Engineer: This site scatters small hydrophobic side chains among lysines and glutamates, across helices and loops. A binder has to cover the greasy patches without leaving buried charges unpaired. The target is a PcfJ domain-containing protein from Enterococcus, and the binder is an antibody Fv.

Target sequence: MKKLEQEIDEYMFLVPKKLEEIVEEGKNLNHCVGSYVEKHKTGETTIIFMRKKESQDQSLYTIEYKNKHIVQIQGYKNKEVIPEKVREVANKWVKKIS

Starting design: VH: EVKLEESGGGLVQPGGSMKLSCAASGFNLGHVPNDWVRQSPEKGLEWVAEISIIYTDPAIHYAESVKGRFTVSRDDSKSSVYLQMNSLRAEDTGIYYCSGLDGFYWGQGTLVTVSA VL: QVVLTQSPGIMSASPGEKVTITCSASSSLKYMYWFQQKPGTSPKLWIYSTSVLASGVPARFRGSGSGTSYSLTISRMEAEDAATYYCQQHSSYPYTFGGGTKLEIK

The two are predicted to dock like this:
């Protein structure tokens, strides 16, 4: 069993456990809440919160994870350019949970 | 699509034991938290227990009325969650539902009757 | 544990009437969840995170509230809305339900 919640570098990767957590993520990052809920509930796509390890209660990046790869990483206003360092850490996460 | 189906209910004497099963199809059962909820005419809906998702440290929580008597377990290879009920009492009588993701999914329920 | 008190226990409404069902909590919560149940069927998630309608729920339904006071409102009662409605909190274990409100059509 691979544990998806991991601390890598300065980031913590978290899995939603309640519908309200997905709703809050969408509100905090100005994303479409219904899209995230729909993707997560069937398990075909897993929504992952990528946050600073010292402030894990603060929304930062949202990852869509499917079939062992990252489909999308979104920050505030879903069109934000994702820093290269963030993608590097997320790729380390994919390798570690593989 | 996603389906949950409970089984294992029936008639049992007070002090007896019974094991309920909840089988899932159409998704990975461990991907969302799973709850047992029961219903009776006297008490309405009553949350019984929850087992956490498989991607985190294991966590299981119980209602006070069933602690020490009921045990939740999971078999991911069979996409199933179980409720072992021991030392059953008349007040445990009701329809037992398996539900997932804050009640987004529900089975049809299985009747448990505890009577002499 | 958090006690949820629903009011009223039973009510009737004519088609087109506005309906309000309340759920009071013994301590402050962040969110409320609502379920609809018709006889012989399993409960259905109706409203989650206080105000978000579950898929397929008619727009005449509204959820609102905060702290210790939450409500479910139907702007115009329809015959198909006759059911029992339960509130549930997910803020702390055990995840308690309210006692239910049976809504009947006149």
């Amino acid at each position: 069993m691979k544990k998806l919640e991991q601390e890598i570098d300065e980031y913590m990767f978290l899995v939603p456990k309640k519908l309200e957590e997905i709703v809050e993520e969408g509100k905090n990052l100005n994303h479409c809440v219904g899209s995230y809920v729909e993707k997560h509930k069937t398990g075909e796509t897993t929504i992952i919160f990528m946050r600073k390890k010292e402030s894990q209660d603060q929304s930062l990046y949202t990852i869509e994870y499917k079939n062992k790869h990252i489909v999308q990483i979104q920050g505030y206003k879903n069109k934000e350019v994702i820093p290269e360092k963030v993608r590097e850490v997320a790729n380390k996460w994919v390798k570690k949970i593989s | 699509e996603v389906k949950l189906e409970e089984s294992g209910g029936g008639l049992v004497q007070p002090g007896g034991s019974m094991k309920l099963s909840c089988a899932a199809s159409g998704f990975n059962l461990g991907h969302v938290p799973n709850d047992w909820v029961r219903q009776s005419p006297e008490k309405g809906l009553e949350w019984v227990a929850e087992i956490s998702i498989i991607y985190t440290d294991p966590a299981i929580h119980y209602a006070e009325s069933v602690k020490g008597r009921f045990t939740v377990s999971r078999d991911d290879s069979k996409s199933s969650v179980y409720l072992q009920m021991n030392s059953l009492r008349a007040e445990d009588t009701g329809i037992y539902y398996c539900s997932g993701l804050d009640g987004f999914y529900w089975g049809q329920g299985t009747l448990v009757t505890v009577s002499a | 544990q958090v006690v949820l008190t629903q009011s009223p226990g039973i009510m009737s409404a004519s088609p087109g009437e506005k309906v309000t069902i309340t759920c009071s909590a013994s301590s402050s919560l962040k969110y409320m969840y609502w379920f609809q149940q018709k006889p012989g069927t399993s409960p259905k998630l109706w409203i989650y995170s206080t105000s978000v309608l579950a898929s397929g729920v008619p727009a005449r339904f509204r959820g609102s509230g905060s702290g210790t006071s939450y409500s479910l409102t139907i702007s115009r009662m329809e015959a198909e809305d006759a059911a029992t409605y339960y509130c549930q909190q997910h803020s702390s274990y055990p995840y308690t339900f309210g006692g239910g409100t049976k809504l009947e059509i006149k």

Analyst: All structures and binding effects here are computed, not measured, and may be mistaken. Numbering runs sequentially along each chain. Binder residues carry VH or VL, and residues without a chain label are the target's.

Engineer: Is binding impaired by VH Y55L, in CDR-H2?

Analyst: Yes, it is predicted to be impaired. The tyrosine rests against target L4, and their backbones share a hydrogen bond. Leucine keeps neither interaction and only grazes the target's N-terminal stretch, so the ring may help hold that segment in place. The starting design remains the current lead.

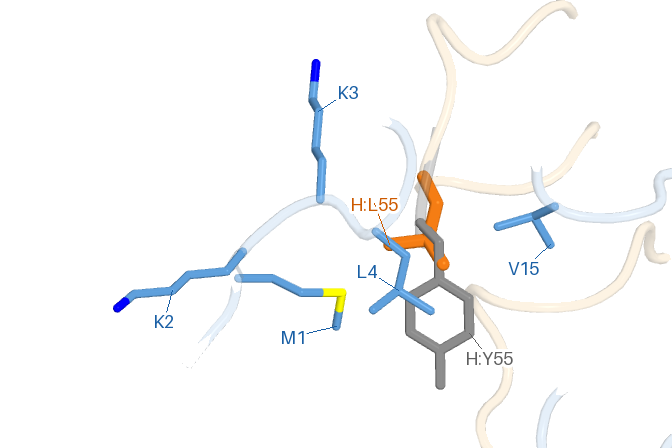
VH Y55L near target M1, L4 and V15, with the old side chain gray, the new one orange and target residues blue. These views use one predicted model apiece and draw its polar contacts as dashes; the text counts only contacts that most of the models share.

Engineer: Does VH L101F, in CDR-H3, make the association less stable?

Analyst: No, the modelled association becomes more stable. Leucine touches target L19 and K41. Phenylalanine keeps both and also reaches K18, I22 and H40, while VH I53 picks up K17. The broader ring probably fills the space between these target segments more completely. This becomes the current lead.

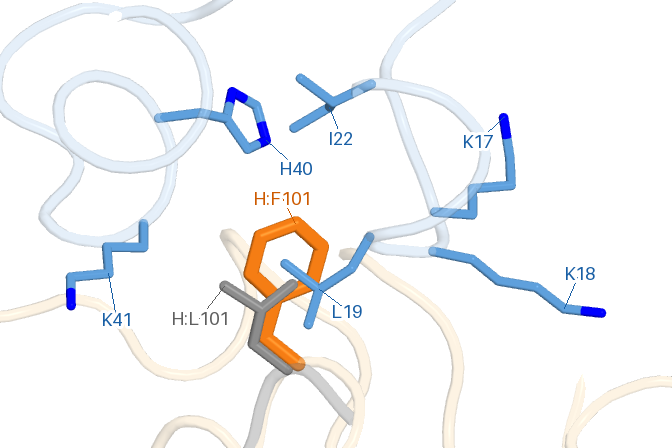
VH L101F among target K18, L19, I22, H40 and K41.

Engineer: Any binding benefit from VH H31F, in CDR-H1?

Analyst: None, it's a large predicted liability. Histidine hydrogen-bonds to the backbone of target H40 and lies against G43 and T46. Phenylalanine cannot make that bond and finds no lasting contact. Despite gains on VL, neighboring VH contacts with K17, V15 and L4 also go, suggesting a wider disturbance.

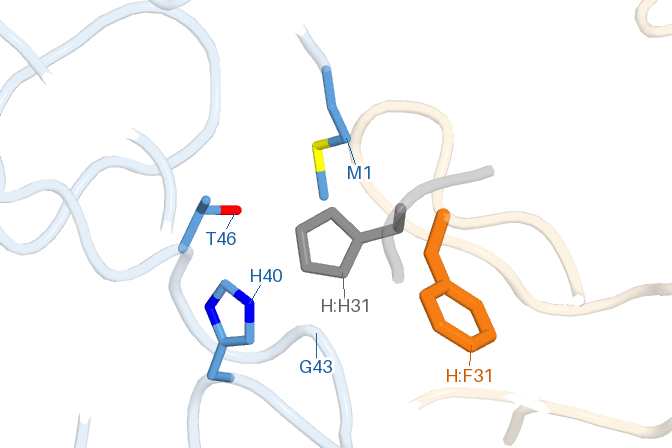
VH H31F with target H40, G43 and T46.

Engineer: What's the binding outcome of VH I53N, in CDR-H2?

Analyst: No meaningful shift is predicted. Isoleucine sits against target V15 and K17, which asparagine merely brushes. VH T56 gains contact with K17, perhaps compensating. The current lead keeps isoleucine.

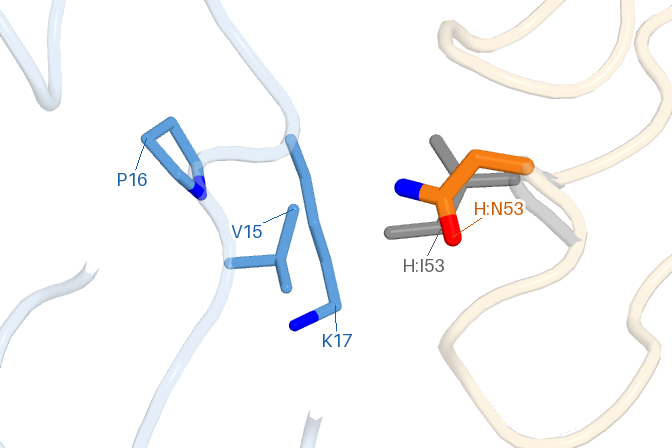
VH I53N beside target V15, P16 and K17.

Engineer: Does VH H31N/I53N with VL V52I undermine what the current lead does well?

Analyst: Yes, it undermines predicted binding. VH N31 loses histidine's bond to target H40, although VH N53 finds the P16 backbone. VL I52, in CDR-L2, touches V23 just as valine does. Elsewhere, VL Y33 lets go of L19 and the E20 backbone. Since VH I53N alone is neutral, the lost histidine is a plausible cause, but this trial doesn't isolate it.

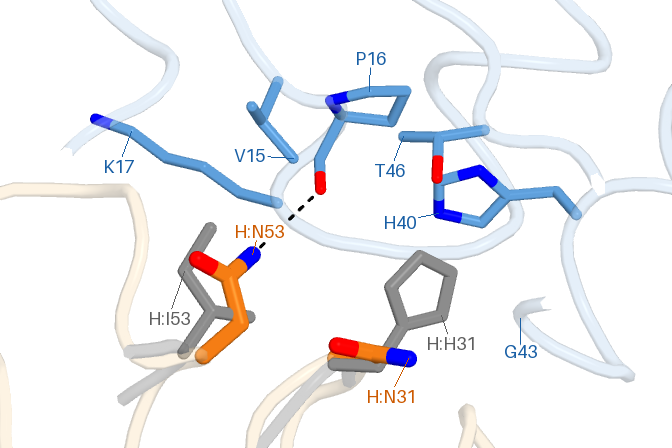
VH H31N/I53N with target V15, P16, H40 and G43.

Engineer: Is binding impaired by VH I53L?

Analyst: Yes, the prediction is weaker binding. Moving the side chain's branch point leaves no stable contact with target V15 or K17, and VH Y55 loses V15 too. Asparagine gives up much the same packing without a penalty, so that loss alone isn't the explanation. Leucine's shape may unsettle the surrounding loop.

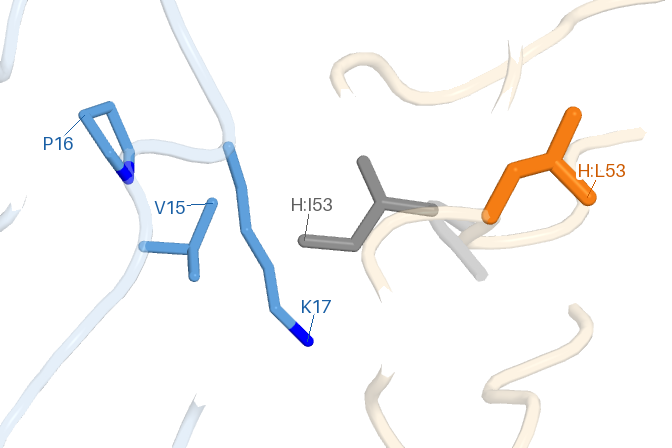
VH I53L beside target V15, P16 and K17.

Engineer: Does VH Y105N with VL Y31R/Y95L make the association less stable?

Analyst: Yes, it is computed to be far less stable. In CDR-H3, VH Y105 lies against target K41 and bonds to its backbone, whereas asparagine hardly reaches it. In CDR-L1, VL R31 keeps contact with E20 and replaces a hydrogen bond to E24 with a salt bridge. VL position 95, in CDR-L3, only skims K18 either way. The new charge pairing doesn't rescue the combination, possibly because the hold on K41 matters more.

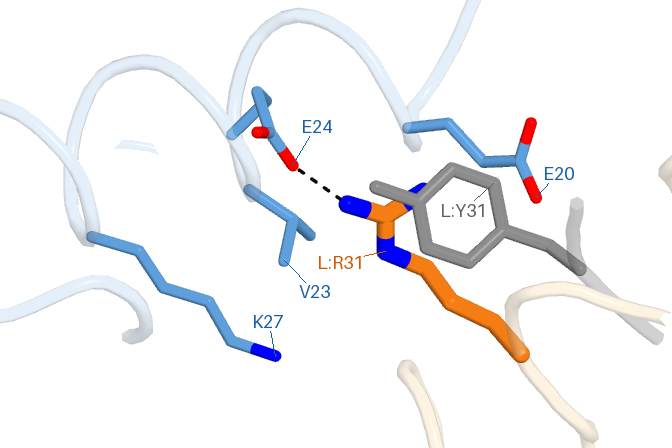
VL Y31R near target E20, V23 and E24.

Engineer: Any binding benefit from VH H31N/F101L/Y105W?

Analyst: None, the expected cost is large. VH N31 touches target L4 in place of the patch around H40. VH L101 retains only K18 and L19, giving up I22, H40 and K41. VH W105 still meets K41 but lacks the backbone hydrogen bond. All three lose interactions around H40 and K41, so their effects may add up.

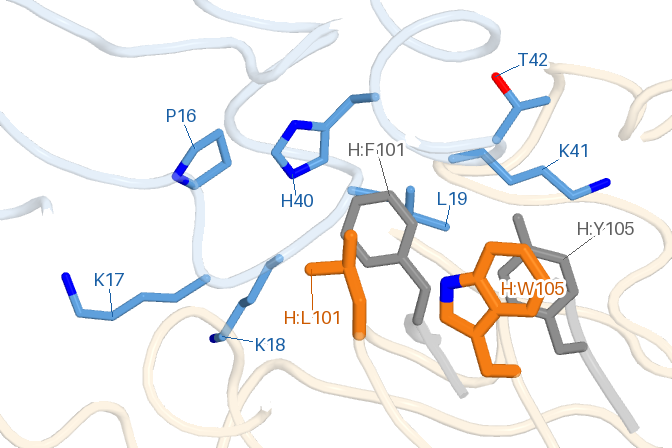
VH F101L/Y105W with target K18, L19, H40 and K41.

Engineer: What's the binding outcome of VH P33Y/F101L/F104M?

Analyst: A predicted reduction. In CDR-H1, VH Y33 touches target K17 as proline does. In CDR-H3, VH L101 retreats to L19 and K41, and VH M104 keeps those two but loses V37. CDR-H2 also sheds contacts with V15 and K17. Undoing the favorable VH L101F probably contributes, though the shares can't be separated.

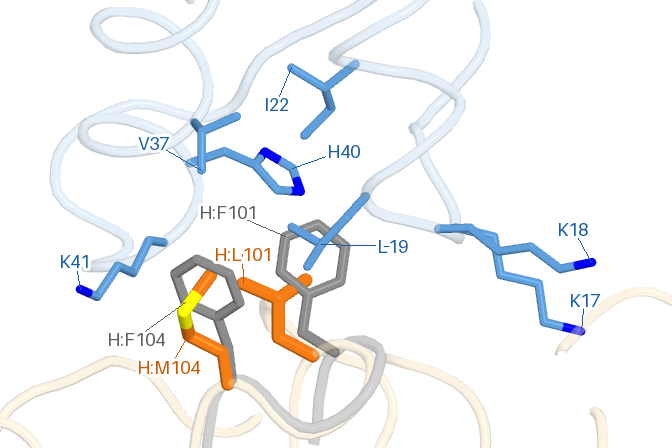
VH F101L/F104M with target L19, I22, V37 and K41.

Engineer: Does VH Y55Q/T56S with VL Y48W undermine the current lead?

Analyst: Yes, severely, according to the prediction. In the current lead, VH Y55 covers target L4 and V15, VH T56 meets E5, and the framework residue VL Y48 covers L19 and V23. The variant can't be placed reliably on the target, so there are no new contacts to explain the result.

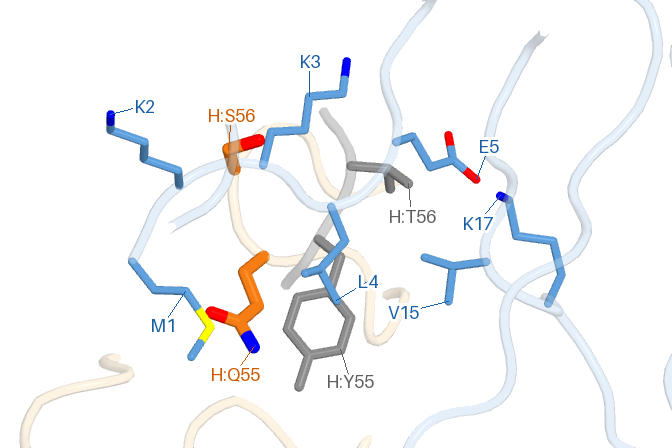
VH Y55Q/T56S with target L4, E5 and V15.

Engineer: Is binding impaired by VH T56H?

Analyst: Yes, modelled binding is impaired. Histidine keeps threonine's contact with target E5, adds a hydrogen bond to it and reaches K17. But the adjacent VH D57 loses its salt bridge to K3, and VH F101 loses K18. The larger side chain seems to cost more elsewhere than it gains locally.

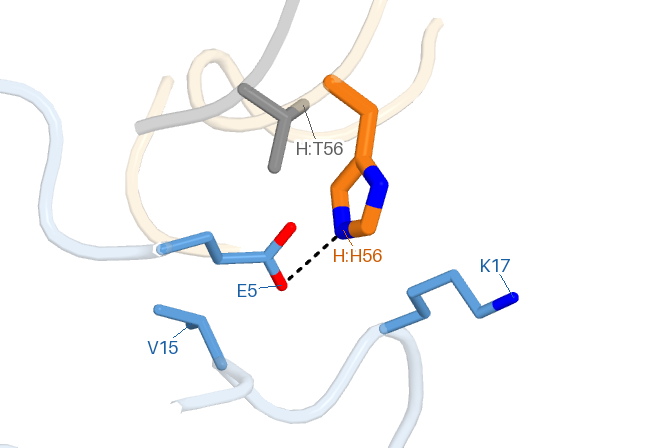
VH T56H near target E5, V15 and K17.

Engineer: Does VH F104S with VL S55R/H90N make the association less stable?

Analyst: No, it is predicted to become more stable. In CDR-L2, serine scarcely reaches target E38, while the long, positive VL R55 lies against it and forms a salt bridge. VH S104 gives up L19 and V37 but keeps K41. In CDR-L3, VL N90 preserves a hydrogen bond from its own backbone to K18, which also gains a salt bridge with VH D102 and a hydrogen bond with VL Y95. Better charge pairing may outweigh the lost hydrophobic contact, though no single substitution can take the credit. All three enter the current lead.

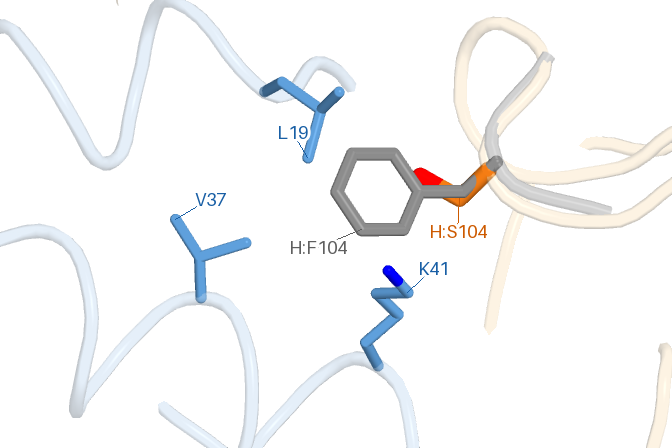
VH F104S with target L19, V37 and K41.

Engineer: Any binding benefit from VH L29P/P33F/Y55F?

Analyst: None, it's a predicted liability. VH position 29, in CDR-H1, has no persistent target contact before or after, though proline could reshape the loop. VH F33 still touches target K17, but VH I53 and VH F101 lose it, and the latter loses I22 as well. VH F55 keeps M1 and L4 without V15. Crowding near K17 is one possible cause.

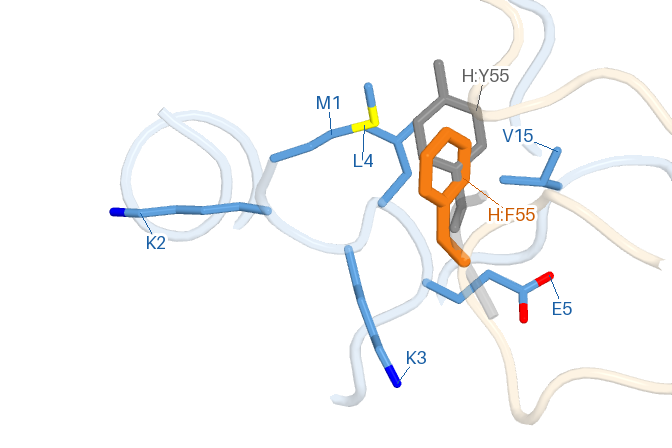
VH Y55F near target M1, L4 and V15.

Engineer: What's the binding outcome of VH P33Q?

Analyst: A reduction in computed binding. Glutamine trades proline's packing against target K17 for a hydrogen bond to its backbone, and VH F101 loses K17. Proline's compact, rigid ring may support this corner better than a flexible polar chain.

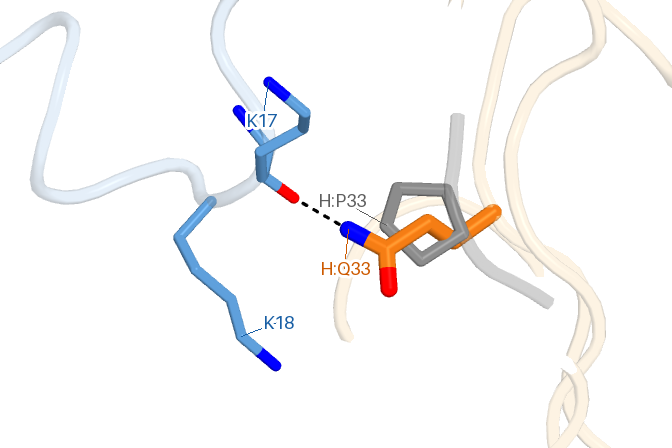
VH P33Q beside target K17 and K18.

Engineer: Does VH F101Y undermine what the current lead does well?

Analyst: Yes, it is expected to weaken binding. Tyrosine keeps target L19, H40 and K41 and adds a hydrogen bond to H40, but loses K17, K18 and I22. Accommodating the hydroxyl probably shifts the ring out of a snug fit.

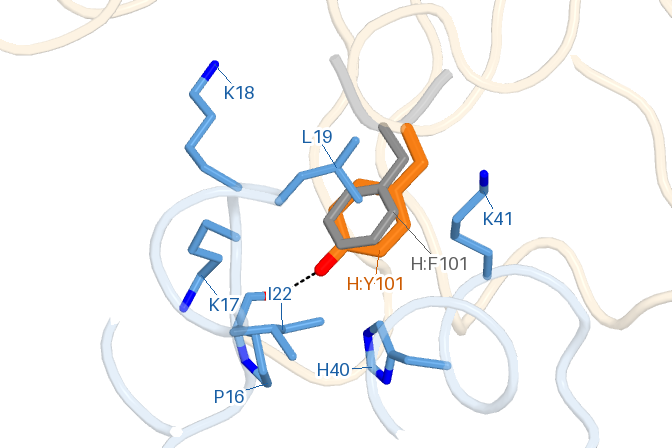
VH F101Y among target K17, K18, L19, I22 and H40.

Engineer: Is binding impaired by VH P33W?

Analyst: Yes, the predicted impairment is large. Tryptophan extends proline's contact with target K17 to P16 and K18. Meanwhile VH I53 loses V15 and K17, and VH Y55 loses L4. The bulky ring may wedge the target away from CDR-H2.

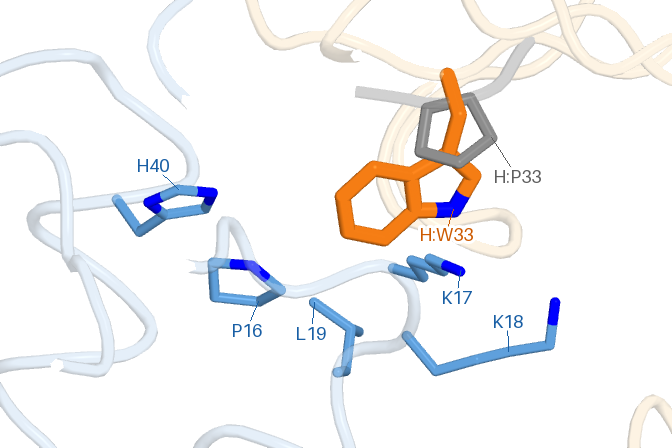
VH P33W beside target P16, K17 and K18.

Engineer: Does VL Y48F make the association less stable?

Analyst: No, modelled stability is about the same. Either ring covers target L19, V23 and V37, so the hydroxyl appears dispensable, although some contacts shift elsewhere. The current lead keeps tyrosine.

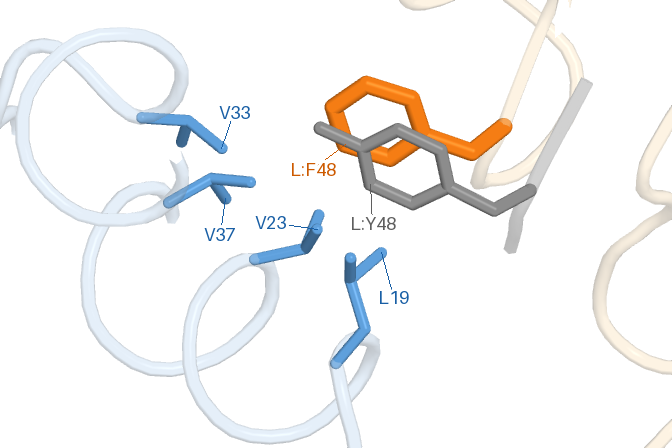
VL Y48F with target L19, V23 and V37.

Engineer: Which design comes out best overall?

Analyst: The one carrying VH L101F/F104S and VL S55R/H90N. It is predicted to bind far better than the start, with a confidently modelled interface.

Final design: VH: EVKLEESGGGLVQPGGSMKLSCAASGFNLGHVPNDWVRQSPEKGLEWVAEISIIYTDPAIHYAESVKGRFTVSRDDSKSSVYLQMNSLRAEDTGIYYCSGFDGSYWGQGTLVTVSA VL: QVVLTQSPGIMSASPGEKVTITCSASSSLKYMYWFQQKPGTSPKLWIYSTSVLARGVPARFRGSGSGTSYSLTISRMEAEDAATYYCQQNSSYPYTFGGGTKLEIK

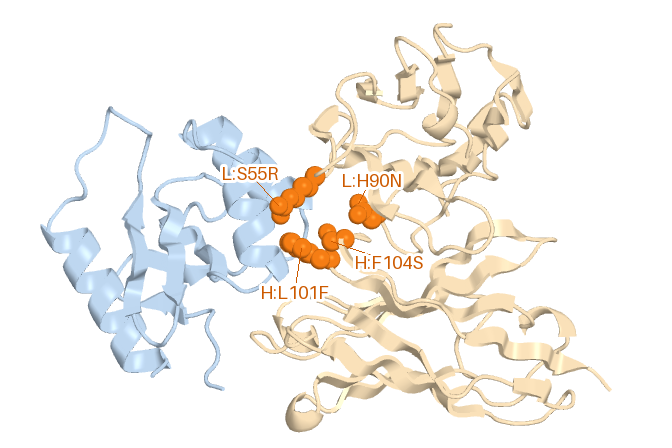
The whole final complex, with the target pale blue, the binder pale orange and side chains that differ from the start as orange spheres.

Engineer: What does this target want from a binder?

Analyst: The predictions favor phenylalanine at VH 101, between target K17 to I22 on one side and H40 and K41 on the other. Leucine and tyrosine both cover less. They also favor compact proline at VH 33 against K17, tyrosine at VH 55 over M1, L4 and V15, and threonine over histidine at VH 56. VH 53 accepts isoleucine or asparagine but fares worse with leucine. Histidine is the safer choice at VH 31, though it isn't among the final design's steady contacts. VL 48 covers its hydrophobic patch with either tyrosine or phenylalanine.

Around that core, the favored design pairs charges: VH D57 with K3, VH D102 with K18 and VL R55 with E38. The arginine's support comes only in combination with VH S104 and VL N90. Tyrosines supply hydrogen bonds, from VH Y105 to the K41 and T42 backbone, VL Y33 to E20 and VL Y31 to E24, though none is tested alone.

The predictions disfavor extra bulk at VH 33, phenylalanine at VH 31, and new hydrogen bonds that come at the expense of existing packing or salt bridges. On this surface, a substitution's effect on its neighbors appears to matter as much as the contacts it makes itself.